User: How does this 83-residue minibinder sit on its target, a type III secretion system chaperone from Burkholderia ubonensis?

Target: MVTSEQLSNIIASIGPQIDDVVRIFQGNESKWTVQFSDIDIDIEFDEAEERLHFSTVVGPLLEWRKTEILELLLTYSLLHKETGGVRMAMTSVGGDVVQLFDVMVSRIDPGMLTEILSRLVENTKIWQAFFSAADLSATNTAPQLMLNNWFRI

Starting design: ERVLFQRSLWKEVARELGEDPDEAIEKARGDAIGYMLEIHKRAAEHAGMTLAEYARAKGARVRASDSDEEIVDKIAEHHARQQ

Expert: The binder's first strand pairs with a target strand, making backbone hydrogen bonds to Val22, Ile24 and Gln26. Its helices rest against the target's Asn9, Ala12, Pro16 and Arg23. All structures and outcomes here are computed, so they are plausible but untested by experiment.

User: What does F5S do? The binder's Phe5 lies against the target's Gly15, Pro16, Val21, Val22 and Ile24.

Expert: Computed binding goes down sharply, and the binder can no longer be placed reliably. Small, polar serine probably leaves this hydrophobic patch uncovered.

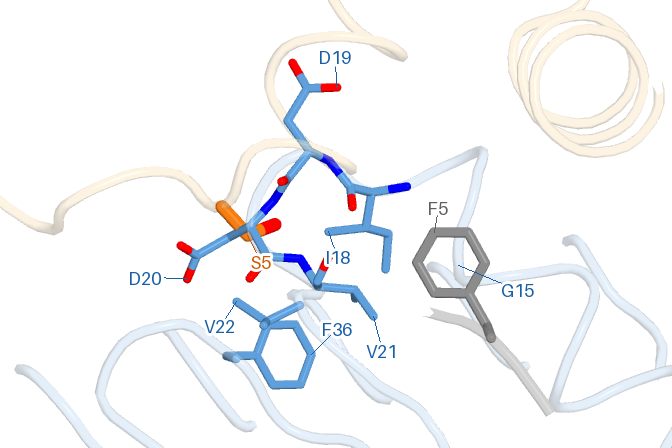
F5S laid onto the earlier pose near Gly15, Val21 and Val22, with the old side chain gray, the new orange and target residues blue. Throughout, dashed lines are the polar contacts of just the one model drawn; the text goes by what most predictions agree on, which may be fewer bonds.

User: And Q6D? The binder's Gln6 only grazes the target's Val22 and Arg23.

Expert: This candidate ranks higher and becomes the best design so far. Asp6 lies against Arg23 and forms a salt bridge, which likely explains the gain.

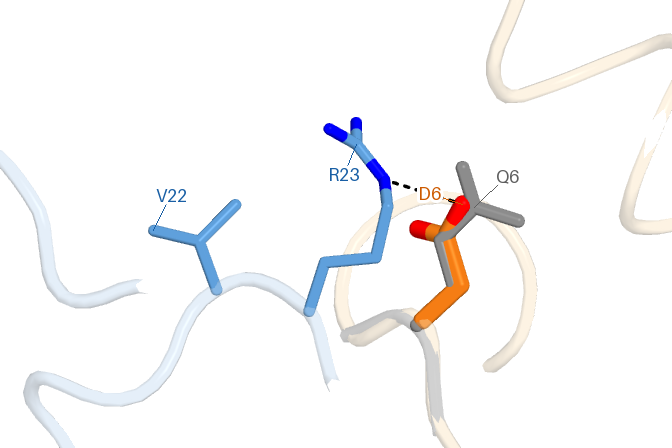
Q6D beside the target's Val22 and Arg23.

User: What about R7G? The binder's Arg7 hydrogen-bonds to the target backbone at Gly15, Ile18, Asp19 and Val21.

Expert: The predicted effect is negative. Gly7 keeps a main-chain bond to the target's Val22, and the binder's Val3 gains contact with Arg23. Losing the side chain that anchors the target's loop probably outweighs that.

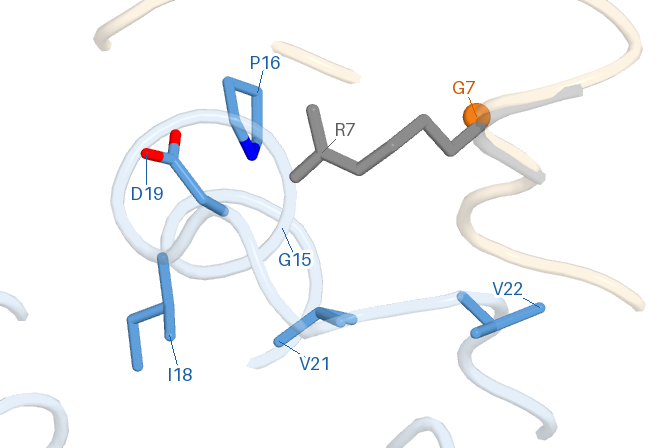
R7G near the target's Gly15, Ile18, Asp19 and Val21.

User: How does F5L fare, on the patch Phe5 covers?

Expert: It ranks far lower. Leu5 still touches the target's Gly15, Pro16 and Ile24, but loses Val21 and Val22, and the binder shifts. Hydrophobicity alone seems insufficient here.

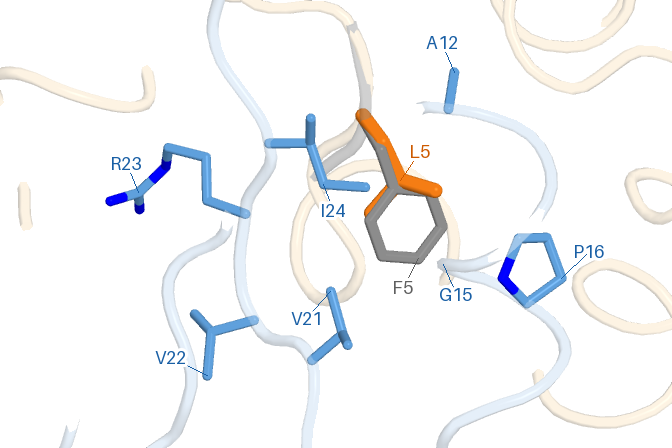
F5L among the target's Gly15, Pro16, Val21, Val22 and Ile24.

User: What about A28L, where the binder's Ala28 now just brushes the target's Pro16?

Expert: It is predicted to be deleterious. Leu28 makes fuller contact with Pro16, so the contacts don't explain the drop.

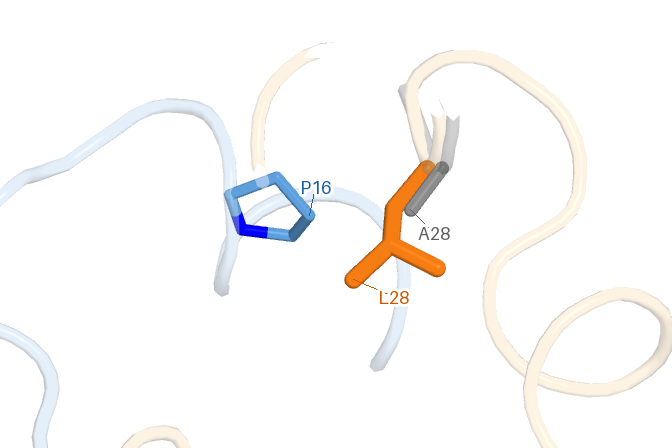
A28L beside the target's Pro16.

User: And F5I, replacing the ring between the target's helix and strand?

Expert: Computed binding goes down, though less than with leucine. Ile5 touches the target's Ala12 and Ile24 but loses Gly15, Pro16, Val21 and Val22. Its branched shape probably cannot span the patch.

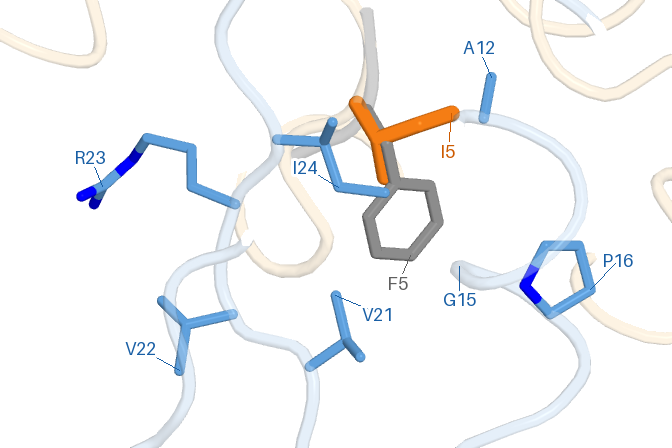
F5I near the target's Ala12, Pro16 and Ile24.

User: The binder's Ile25 rests on the target's Pro16. What does I25V do?

Expert: The substitution is predicted to be neutral, so Ile25 stays. Valine still reaches Pro16, suggesting the extra carbon adds little.

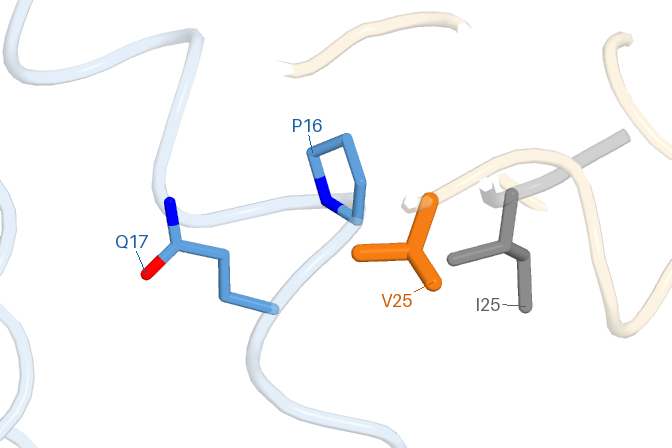
I25V by the target's Pro16 and Gln17.

User: What about D6R, at the binder's salt bridge with the target's Arg23?

Expert: The predicted effect is strongly negative. Arg6 puts a positive charge beside Arg23, likely turning attraction into repulsion. Elsewhere, the binder's Arg2 pairs with the target's Glu5 and its Ala28 meets Pro16, without making up the loss.

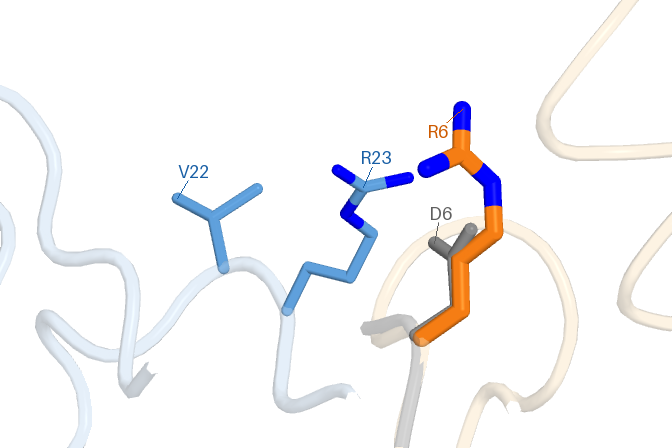
D6R beside the target's Val22 and Arg23.

User: And E1V? The binder's Glu1 leans on the target's Phe25.

Expert: The ranking holds about level, and Glu1 is retained. Val1 also touches Phe25, while the binder's Ala28 gains contact with Pro16. This chain end seems tolerant of either chemistry.

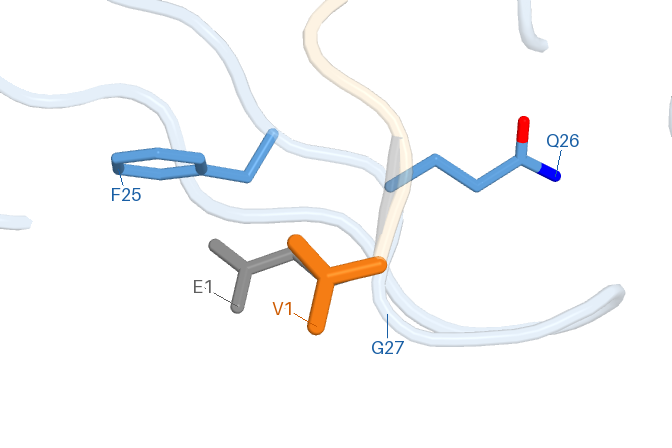
E1V near the target's Phe25, Gln26 and Gly27.

User: The binder's Val3 also touches the target's Phe25. How does V3I do?

Expert: Computed binding hardly moves, so Val3 remains. Ile3 contacts the target's Arg23 instead, and the binder's Ala28 and Arg29 pick up Pro16 and Gln17, respectively. The exchange appears roughly even.

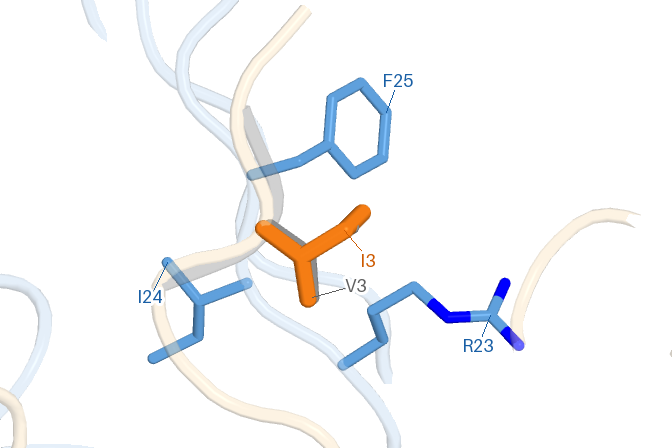
V3I alongside the target's Arg23, Ile24 and Phe25.

User: What happens with F5A, where the binder's ring spans the target's Pro16 and Ile24?

Expert: This candidate ranks far lower, with no dependable binding arrangement predicted. Alanine is nonpolar yet fares like serine, which points to lost bulk as the problem in both.

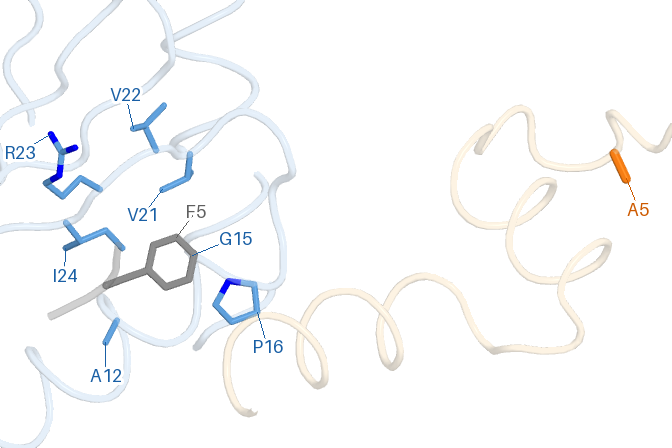
F5A laid onto the earlier pose, near the target's Pro16, Val21 and Ile24.

User: And D6E? The binder's Asp6 both touches and pairs with the target's Arg23.

Expert: It is predicted to be strongly deleterious. Glu6 keeps the salt bridge, and the binder's Arg2 gains one with the target's Glu5. However, the close packing against Arg23 disappears and the binder moves. Length probably matters as well as charge, with glutamate too long to fit as aspartate does.

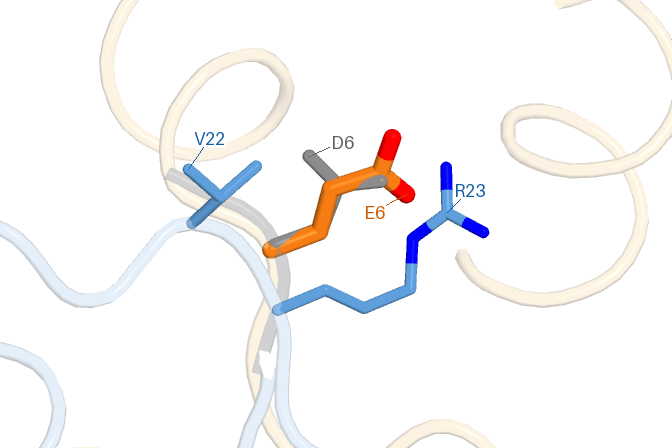
D6E next to the target's Val22 and Arg23.

User: What about R2K? The binder's Arg2 bonds to the target's Gln26, backbone to backbone.

Expert: The predicted effect is negligible, and Arg2 is kept. Lys2 makes the same bond, as expected for a main-chain interaction.

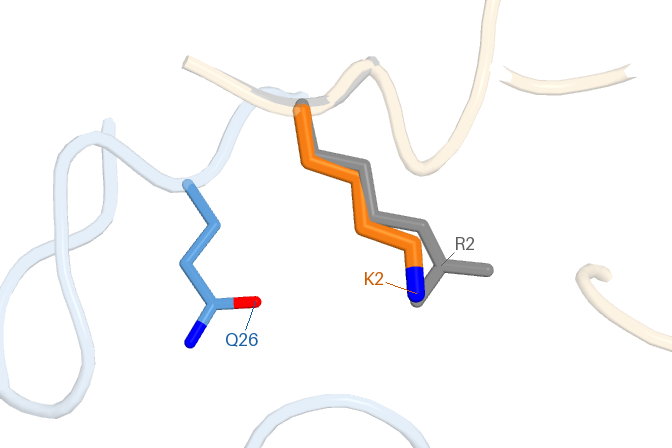
R2K beside the target's Gln26.

User: The binder's Ala32 sits against the target's Ala12. What does A32S change?

Expert: It ranks about the same and is not carried forward. Ser32 keeps the contact and hydrogen-bonds to Ala12's backbone, while the binder's Arg29 meets Gln17. The new bond may merely replace one to water.

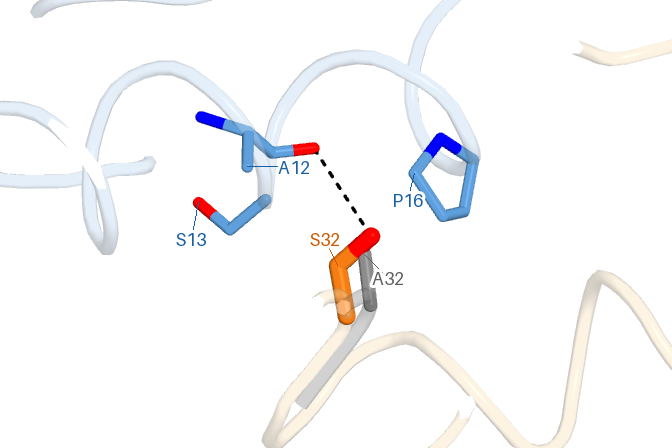
A32S near the target's Ala12, Ser13 and Pro16.

User: And L4V? The binder's Leu4 contacts the target's Ser8, Ala12, Ile24 and Gln26.

Expert: Computed binding is essentially unchanged, so Leu4 stays. Val4 loses Ser8 and Gln26 but holds Ala12 and Ile24, including the backbone bond to Ile24, and the binder's Val3 gains Arg23. The retained contacts are probably the important ones.

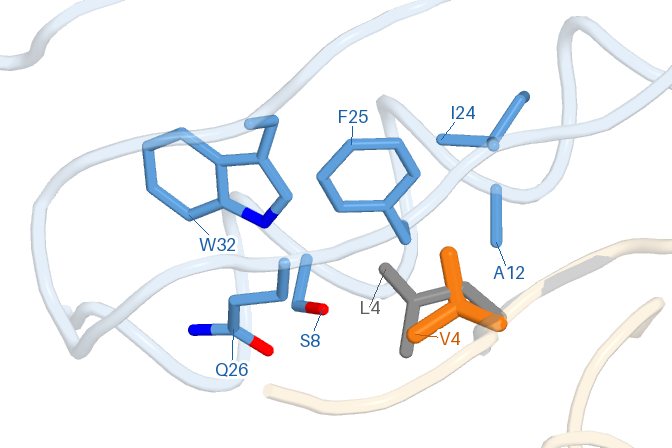
L4V among the target's Ser8, Ala12, Ile24 and Gln26.

User: What about D73N? Asp73, in the binder's fifth helix, has no lasting contact with the target.

Expert: It is predicted to be beneficial, and joins Q6D in the best design so far. Asn73 makes no lasting contact either, but the binder's Arg2 gains a salt bridge with the target's Glu5 and another hydrogen bond to Gln26. Removing a negative charge may help against this acidic target, though the contacts don't establish the cause.

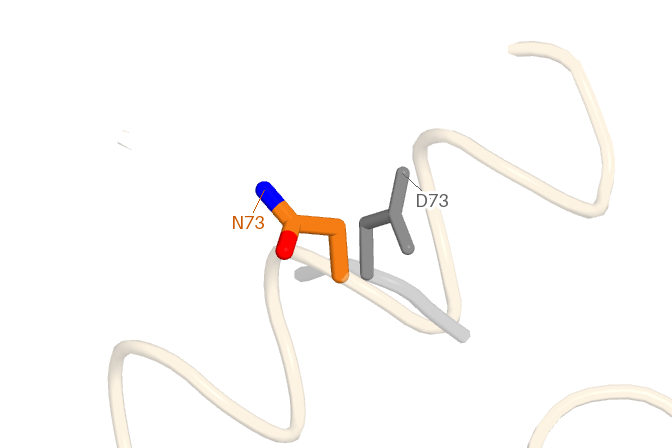
D73N, with no target residue close enough to be drawn.

User: How does R7F fare, where the binder's Arg7 bonds to the target's loop and touches Asp19?

Expert: It ranks lower. Phe7 retains only the main-chain bond to the target's Val22. Its ring cannot donate hydrogen bonds to the loop's backbone, the likely reason for the decline.

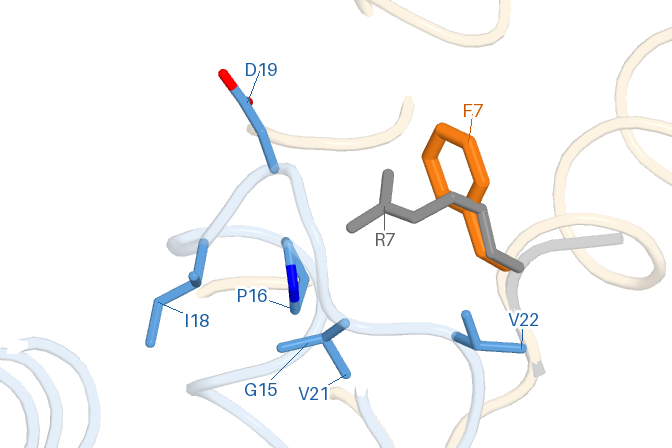
R7F facing the target's Gly15, Ile18, Asp19 and Val21.

User: And R7W, at that same contact between Arg7 and the target's loop?

Expert: Computed binding goes down steeply. Trp7 touches Val22 and keeps the main-chain bond, but makes none of arginine's loop bonds. At the target's Pro16, the binder's Trp10 gains contact while its Arg29 loses both contact and a hydrogen bond. The bulky ring may disturb its neighbors, compounding the loss.

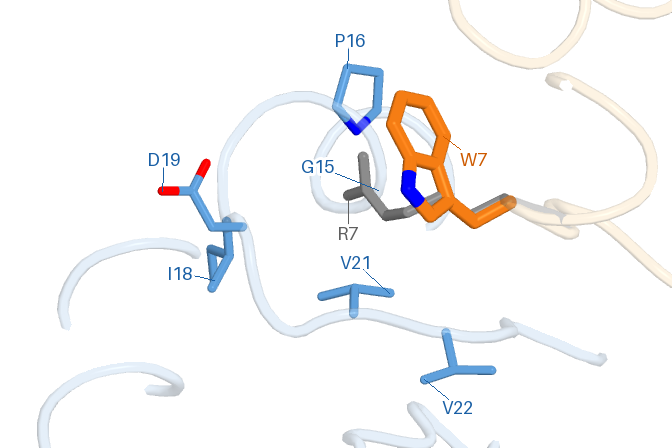
R7W near the target's Pro16, Asp19, Val21 and Val22.

User: Which design is best overall?

Expert: The one carrying Q6D/D73N, which ranks far higher than the start and has a confidently predicted interface.

Final design: ERVLFDRSLWKEVARELGEDPDEAIEKARGDAIGYMLEIHKRAAEHAGMTLAEYARAKGARVRASDSDEEIVNKIAEHHARQQ

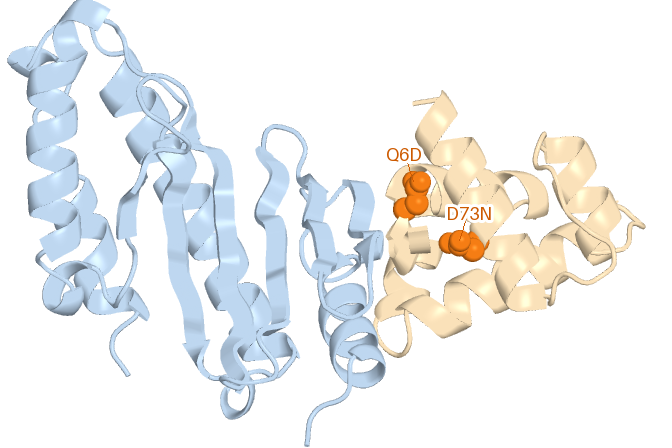
The final complex, with the target pale blue, the binder pale orange and the side chains changed from the start as orange spheres.

User: What does this target want from a binder?

Expert: The predictions favor a strand paired with the target's Val22, Ile24 and Gln26, with binder positions 5 to 7 carrying the interface. They favor phenylalanine at 5 to cover the patch around the target's Pro16 and Ile24, a short, negative aspartate at 6 against Arg23, and arginine at 7 to hydrogen-bond to the backbone from Gly15 to Val21. Away from the interface, they prefer asparagine to aspartate at 73.

Binder positions 1 to 4, 25 and 32 tolerate the modest changes tried. The predictions argue against smaller or aliphatic residues at 5, glutamate or arginine at 6, glycine or aromatic rings at 7, and leucine's bulk at 28.